The target was the H protein of the Escherichia coli glycine cleavage system, a small lipoyl carrier protein. Its binding site lay mostly on strands and loops, where a hydrophobic patch was bordered by acidic side chains.

Target sequence: MSNVPAELKYSKEHEWLRKEADGTYTVGITEHAQELLGDMVFVDLPEVGATVSAGDDCAVAESVKAASDIYAPVSGEIVAVNDALSDSPELVNSEPYAGGWIFKIKASDESELESLLDATAYEALLEDE

The starting design was a 66-residue minibinder that met this site with two helices: SERERIKRLLLKAFKKSYRKKFKPFKAYLRRKFPGPGGKKKRKKERKKFRKKFRKSLEALLAFLAQ

Predicted complex (target, then binder):
Amino acid sequence: MSNVPAELKYSKEHEWLRKEADGTYTVGITEHAQELLGDMVFVDLPEVGATVSAGDDCAVAESVKAASDIYAPVSGEIVAVNDALSDSPELVNSEPYAGGWIFKIKASDESELESLLDATAYEALLEDE
Amino acid sequence: SERERIKRLLLKAFKKSYRKKFKPFKAYLRRKFPGPGGKKKRKKERKKFRKKFRKSLEALLAFLAQ
């Protein structure tokens, strides 16, 4: 069974969301998603300062197997991107919940978090698939 | 096998070549289509780049499967 950290929120599109001490949210793709995609070739990162709505495609993971859109789990402003992925996209594979993070967002509507899955609900989603 | 090792090396070189091209291409797009007004055009051009990359990758993989 794929690693699903208990403290994170998850989307049905296999993004994870972590609340940071400064109130921003870090977003990446799950262990399951990186396993499905395989070896990462590059990540098309969003632009810092961009405003996105929940469900917007804002980044792309290009692997040897497939291209996958990465969707914003919540609406807000992109406040940081992981520039390390420009040279080391394999961090998405090896450290999906740590060094493989993709962007940080300042949420404009915190109520949208209520639509995300907790770890138990996400694990149930994976078992149904 | 020796054939599978050679395939992995060629794929690695291909991936590195594309990553090396993508960063300067993004910088070029920011210069050509600057600011918030250029956002949609930059996104569209990045998508074209990714589609060309995907076609080239698929062609390489098909060649290597022979």
């Amino acid at each position: 069974m794929s690693n699903v950290p208990a403290e994170l929120k998850y989307s049905k599109e296999h993004e994870w969301l972590r609340k940071e001490a400064d109130g921003t949210y870090t977003v990446g793709i799950t262990e399951h998603a990186q396993e499905l995609l395989g070896d990462m070739v590059f990540v098309d990162l969003p632009e810092v300062g961009a405003t996105v709505s929940a469900g917007d495609d804002c980044a792309v993971a290009e692997s040897v197997k497939a291209a996958s859109d990465i969707y914003a789990p919540v609406s807000g402003e992109i406040v940081a991107v992981n520039d390390a992925l420009s040279d080391s996209p394999e961090l998405v594979n090896s450290e999906p919940y740590a060094g493989g993070w993709i962007f940080k967002i300042k949420a404009s509507d915190e109520s949208e978090l209520e639509s995300l899955l907790d770890a138990t609900a996400y694990e149930a989603l994976l078992e149904d698939e | 096998s020796e054939r599978e090792r050679i395939k992995r090396l060629l794929l690695k070189a291909f991936k590195k070549s594309y990553r090396k091209k993508f960063k300067p291409f993004k910088a070029y797009l920011r210069r050509k289509f600057p600011g918030p007004g250029g956002k949609k055009k930059r996104k569209k051009e990045r998508k074209k780049f990714r589609k060309k990359f995907r076609k080239s990758l698929e062609a390489l993989l098909a060649f290597l499967a022979q």

All structures and outcomes described here were computed rather than measured, with the effect of each change inferred from a prediction of the complex.

## Mutant 1

Checked in silico, K15->L + P24->E + P36->K looked like an upgrade and became the parent sequence. In the binder's first helix, L15 rested against target V41 as lysine had, offering a wholly nonpolar partner. Neither proline nor its replacement made a steady contact, though removing prolines may have favored the helices. Binder Y18 also gained packing against target F42, and binder K23 a salt bridge to target D87. No single change could be credited.

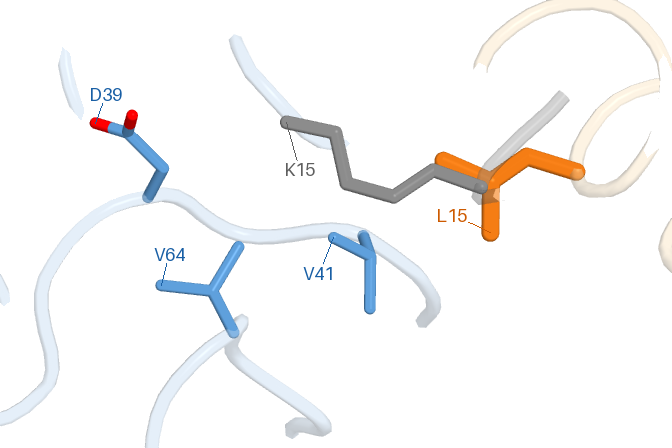
K15->L, with the old side chain in gray, the new one in orange, and target D39, V41 and V64 in blue. Throughout, dashed lines are the polar contacts of just the one model drawn; the discussion ignores those that don't recur across predictions.

## Mutant 2

Y18->Q + R19->F + R30->K was likely a setback in the prediction and was not kept. Binder Q18 lost the contact with target F42. F19 lay against target F42 and S86, but gave up arginine's contact with target P89 and its hydrogen bond to the target V41 backbone. The salt bridge from binder K23 also disappeared, while position 30 still only grazed target E47.

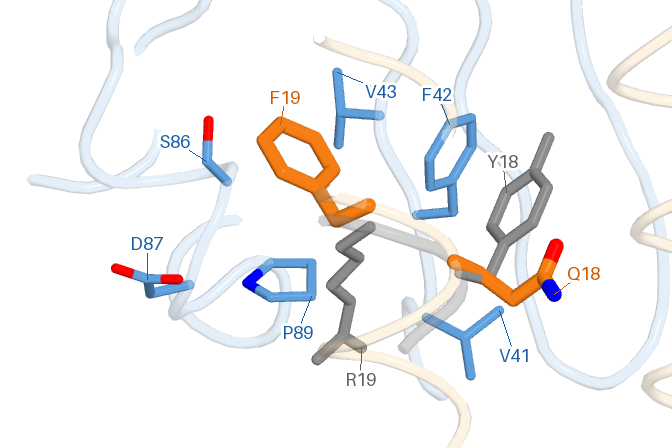
R19->F and Y18->Q near target V41, F42, S86 and P89.

## Mutant 3

Against the parent sequence, F22->N + K39->H + R46->E was modelled as probably the weaker binder and was set aside. In the second helix, binder R46 had bridged target D44 and E47, so glutamate put a negative charge beside two others. Binder N22 kept contact with target F42 but lost D44. These costs plausibly outweighed a new hydrogen bond from binder H39 to target E47.

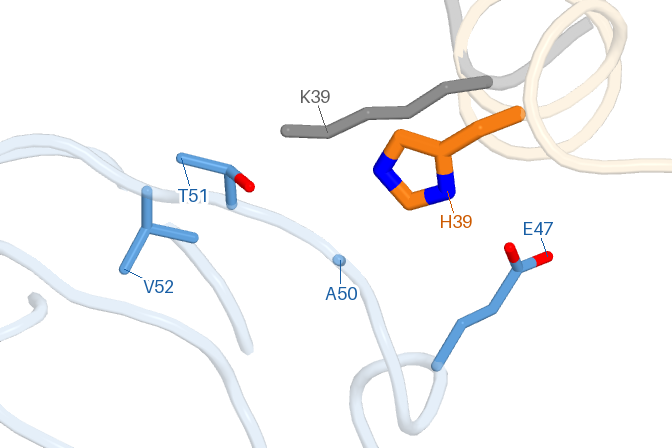
K39->H near target E47, A50 and T51.

## Mutant 4

Engineered into the parent sequence, K23->R + R30->K was predicted to preserve binding and was not adopted. Both changes conserved positive charge. Binder R23 retained the salt bridge to target D87, though not the packing against S86, and position 30 stayed at the fringe of the interface.

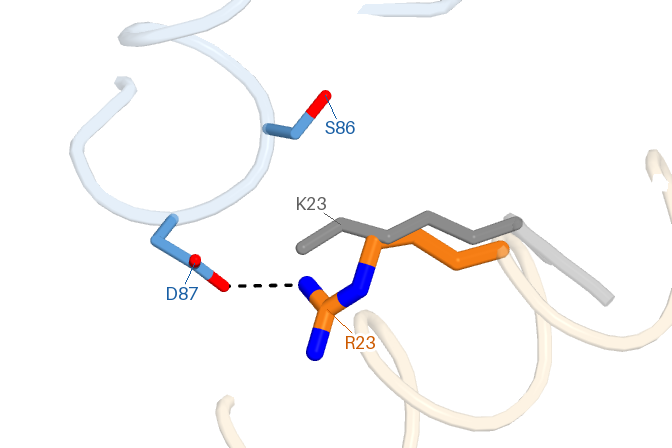
K23->R beside target S86 and D87.

## Mutant 5

Under F22->I + R50->L, predicted binding was impaired, and the parent sequence stood. Binder L50 still touched target D44 and V60, but lost the contact with F42 and could not form arginine's salt bridge to D44. Binder I22 reached target F42 alone. Both changes thus took an interaction from target D44, a possible reason for the decline.

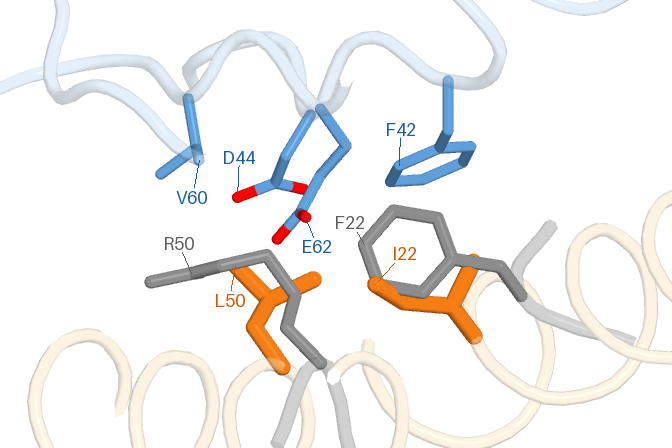
R50->L and F22->I among target F42, D44, V60 and E62.

## Mutant 6

In silico, R54->Q looked like a severe downgrade and was rejected. Binder R54 had formed a salt bridge with target E62 and hydrogen bonds to the backbone of target S63 and A66. Glutamine, shorter and uncharged, presumably could not serve all these partners, and the mutant could not be placed reliably on the target.

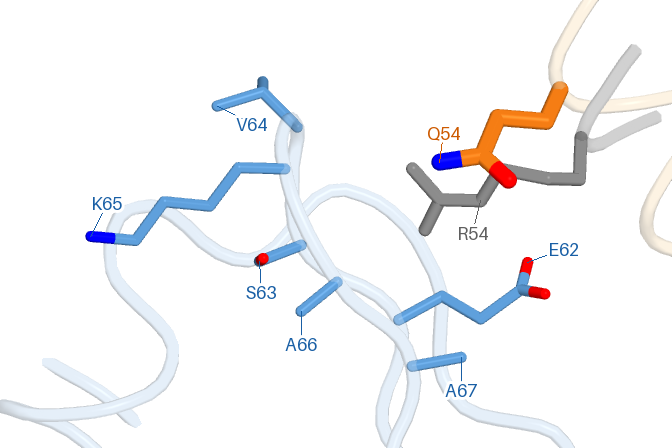
R54->Q with target E62, S63 and A66.

## Mutant 7

K23->M + R30->N was computed to be a likely setback and was dropped. Binder M23 lacked the charge to pair with target D87 and only brushed S86, while position 30 remained marginal. The missing salt bridge offered the simplest explanation, although binder F53 also lost contact with target V41 and E62.

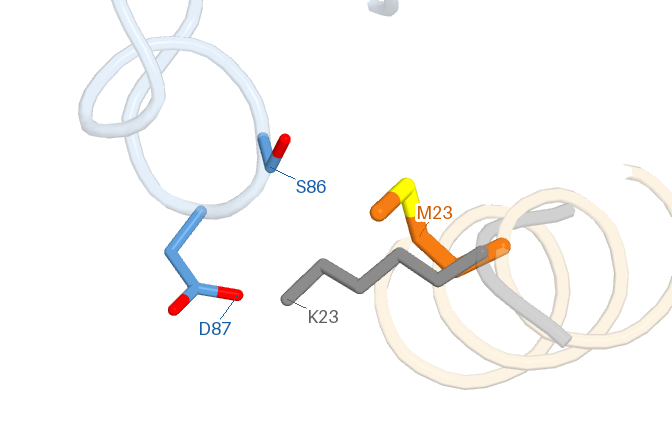
K23->M beside target S86 and D87.

## Mutant 8

Compared with the parent sequence, F22->Y was predicted to be a far weaker binder and was discarded. The ring still lay against target F42 and D44, and even gained a hydrogen bond to D44. Elsewhere, however, binder R19 and K43 lost their hydrogen bonds to the target backbone. Accommodating the hydroxyl may have shifted the binder, but the local contacts did not explain so large a loss.

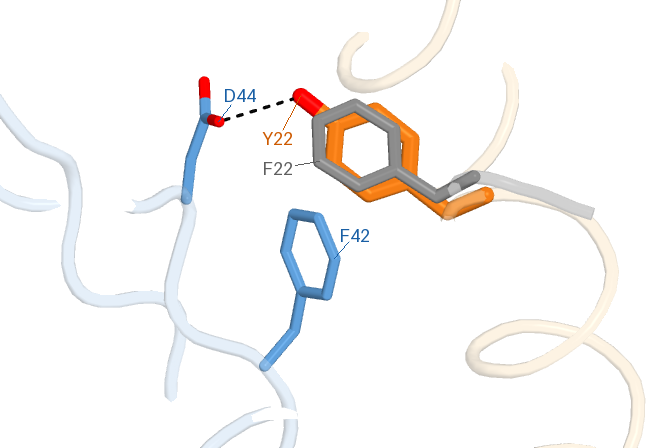
F22->Y beside target F42 and D44.

## Mutant 9

Introducing K39->I tightened predicted binding greatly, and this mutant became the parent sequence. Near the start of the binder's second helix, lysine had donated a hydrogen bond to the backbone of target T51. Isoleucine instead packed against target A50. A nonpolar contact apparently suited this edge of the site better than a hydrogen bond from a flexible, charged side chain.

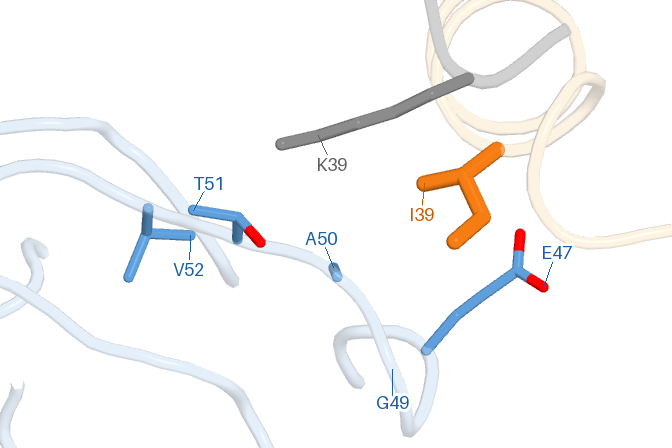
K39->I near target E47, A50 and T51.

## Mutant 10

With K43->R, modelled binding was impaired, so lysine stayed. Either binder residue made a salt bridge to target D57 and a hydrogen bond to its backbone. The contacts did not account for the preference.

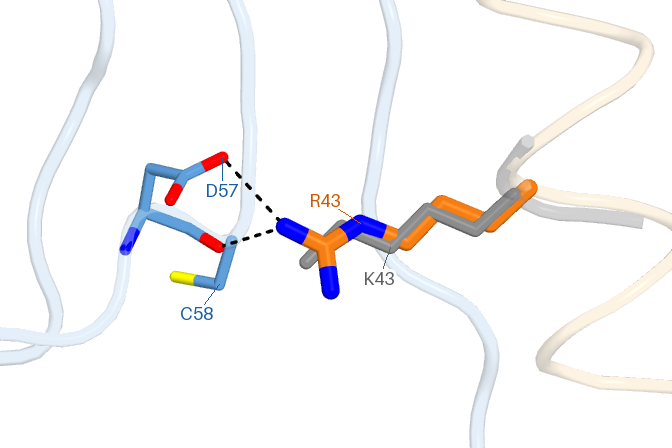
K43->R beside target D57 and C58.

## Mutant 11

Evaluated computationally, Y18->Q + I39->K looked like a downgrade and was not retained. Binder Q18 lost the packing against target F42, and the restored K39 only skimmed target E47, A50 and T51. Given mutant 9, losing isoleucine probably explained much of the decline.

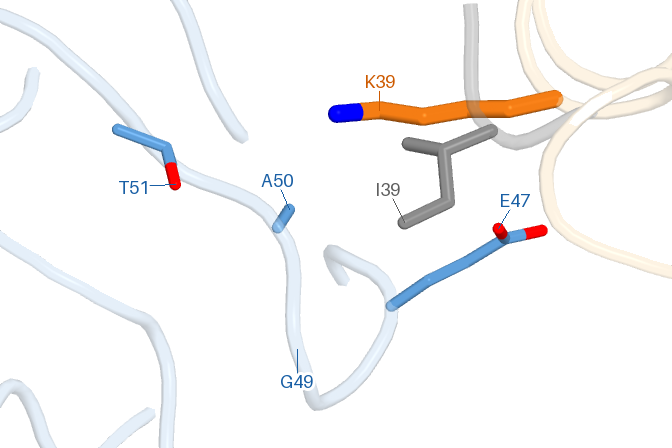
I39->K near target E47, A50 and T51.

## Mutant 12

K23->Y + R30->L + R54->Q was a large predicted setback and was rejected. Binder Y23 exchanged the salt bridge to target D87 for hydrogen bonds with S86, and L30 remained peripheral. Binder Q54 scarcely reached target E62 and A67, keeping none of arginine's polar bonds. Since that change had been very costly alone, it was the likeliest main cause.

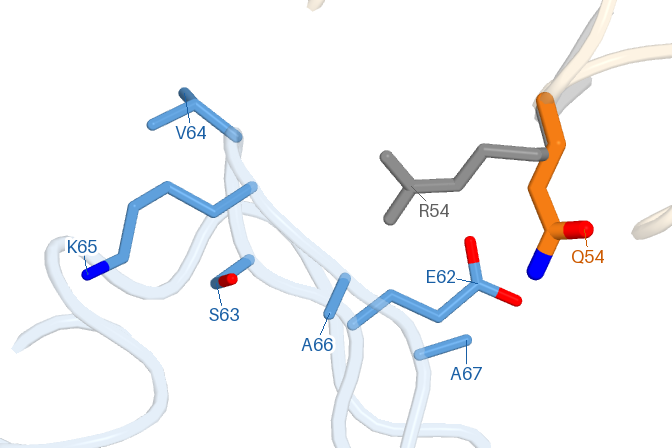
R54->Q with target E62, S63, A66 and A67.

## Mutant 13

Relative to the parent sequence, R31->K + G38->H + I39->Y was expected to bind about equally well and was not carried forward. Binder positions 31 and 38 made no steady target contact before or after. Y39 preserved the packing against target A50 and added E47, suggesting that an aromatic ring could stand in for isoleucine.

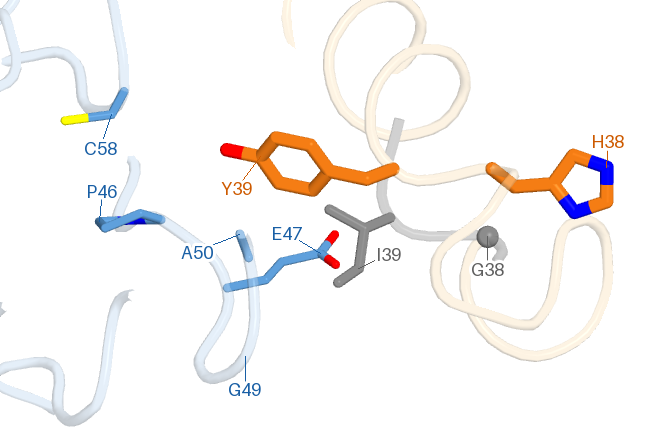
I39->Y and G38->H near target E47, G49 and A50.

## Mutant 14

Built into the parent sequence, L15->R + Y18->I + K23->R left computed binding about the same and was not kept. The three binder positions retained their respective target partners, V41, F42 and D87. R15, whose long side chain could supply nonpolar packing, also formed a hydrogen bond to the target M40 backbone, without a net gain for the combination.

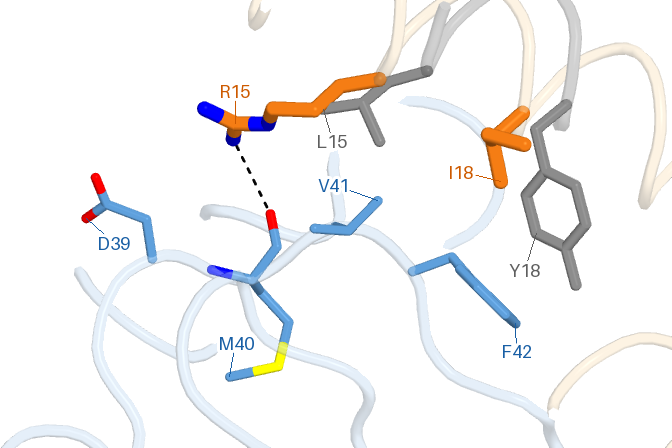
L15->R and Y18->I beside target M40, V41 and F42.

## Mutant 15

Under K23->R alone, predicted binding was impaired, and lysine was retained. The salt bridge to target D87 persisted, so the contacts gave no clear reason. The neutral outcomes of mutants 4 and 14 suggested that the cost of this arginine depended on the rest of the sequence.

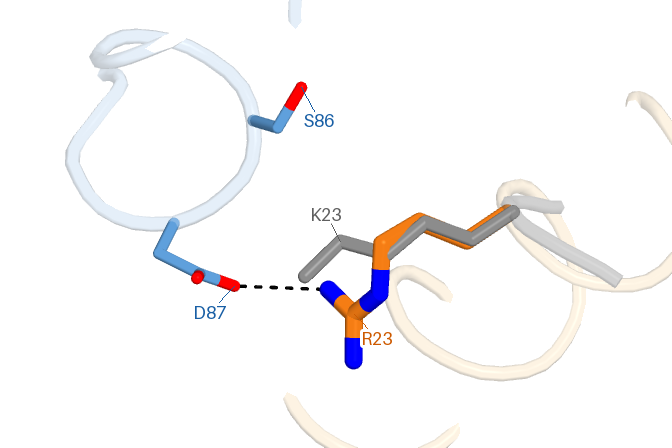
K23->R with target S86 and D87.

## Mutant 16

Checked by computation, I39->A looked like a downgrade and was set aside. Binder A39 lost the packing against target A50 and only grazed E47, and binder R50 lost a salt bridge to target E62. Position 39 seemed to need reach as well as nonpolar character, both of which isoleucine and tyrosine had provided.

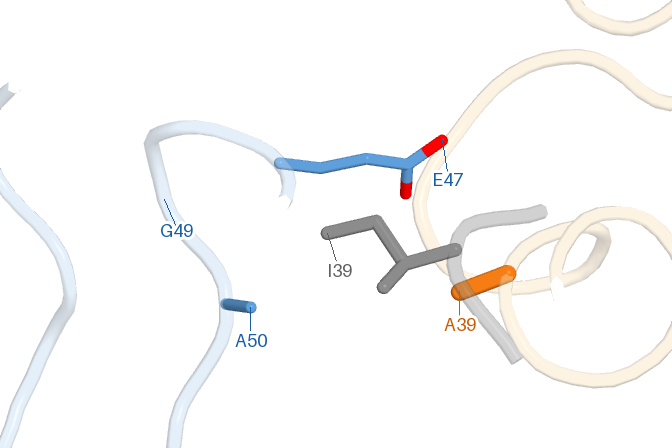
I39->A near target E47, G49 and A50.

## Mutant 17

L11->F + Y18->E was a predicted improvement and became the parent sequence. Binder F11 lightly touched target V41 and V64, where leucine had made no steady contact. E18 largely withdrew from target F42, while binder F49 gained packing against that ring. The hydrophobic patch may have been better covered as a result, but the two changes were not tested separately.

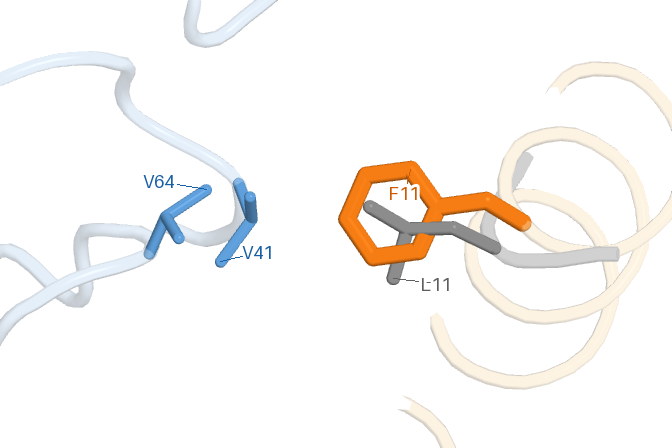
L11->F near target V41 and V64.

## Mutant 18

Versus the parent sequence, R19->Y + K20->R + K23->R was modelled as an equally good binder and was not adopted. Unlike the phenylalanine of mutant 2, binder Y19 kept the hydrogen bond to the target V41 backbone, and it packed against target V41, F42, D87 and P89. This hinted that a hydrogen bond donor mattered more than charge here. Binder R20 made no steady contact, and R23 still paired with target D87.

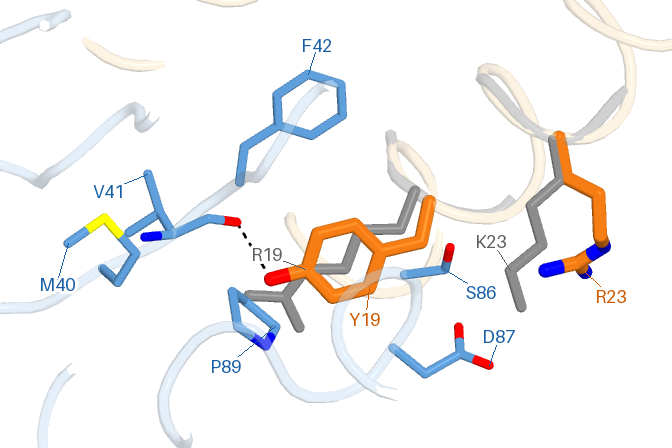
R19->Y and K23->R among target V41, F42, D87 and P89.

## Mutant 19

Placed in the parent sequence, L57->Q loosened predicted binding sharply and was rejected. Binder L57, in the second helix, had only brushed target V41 and S63, yet no reliable binding arrangement emerged without it. Such light contacts did not explain the loss, although leucine may have supported the binder's own fold.

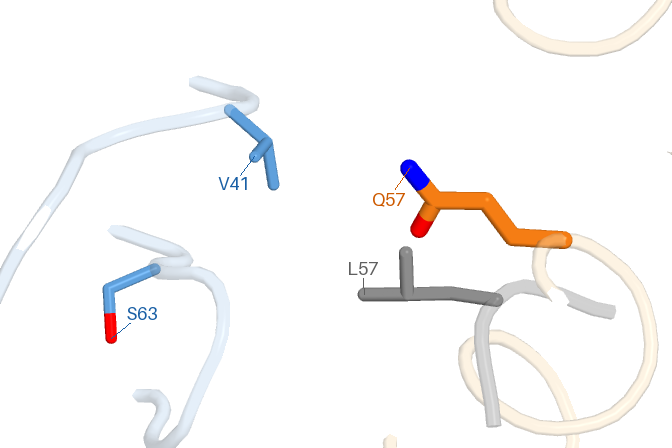
L57->Q near target V41 and S63.

## What the target favored

Mutant 17 was the best design overall, with a confidently modelled interface and far better predicted binding than the start. It carried L11->F + K15->L + Y18->E + P24->E + P36->K + K39->I.

Final sequence: SERERIKRLLFKAFLKSERKKFKEFKAYLRRKFPGKGGIKKRKKERKKFRKKFRKSLEALLAFLAQ

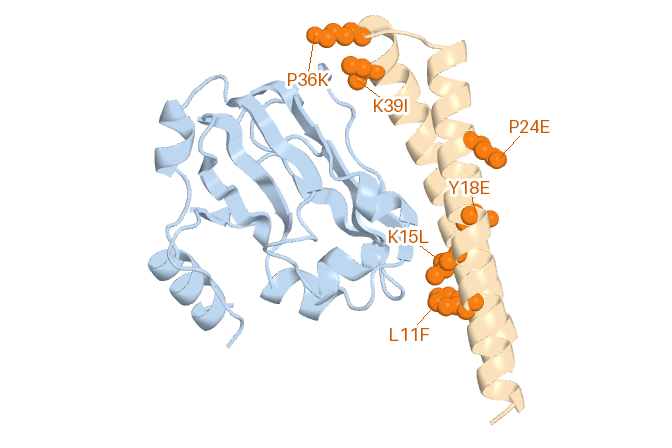
The final complex, with the target in pale blue, the binder in pale orange, and side chains that differ from the start as orange spheres.

The predictions favored nonpolar cover for target V41 and F42, supplied by binder L15, F22, F49 and F53, and a sizeable hydrophobic side chain at binder position 39 against target A50. They also favored F11 together with E18, and L15 together with replacement of the prolines at positions 24 and 36.

Around this patch, they favored positive side chains facing the target's acids. Binder K23 paired with target D87, K43 with target D57, R42 and R46 with target E47, R46 and R50 with target D44, and R50 and R54 with target E62. Binder R19 and R54 also donated hydrogen bonds to the target backbone.

The predictions argued most strongly against glutamine at binder position 54 or 57 and tyrosine at 22. They also disfavored lysine or alanine at 39, and combinations that removed the positive charge at 23, 46 or 50. Even conserving charge was not always enough, since lysine was preferred to arginine at binder positions 23 and 43 when each was changed alone.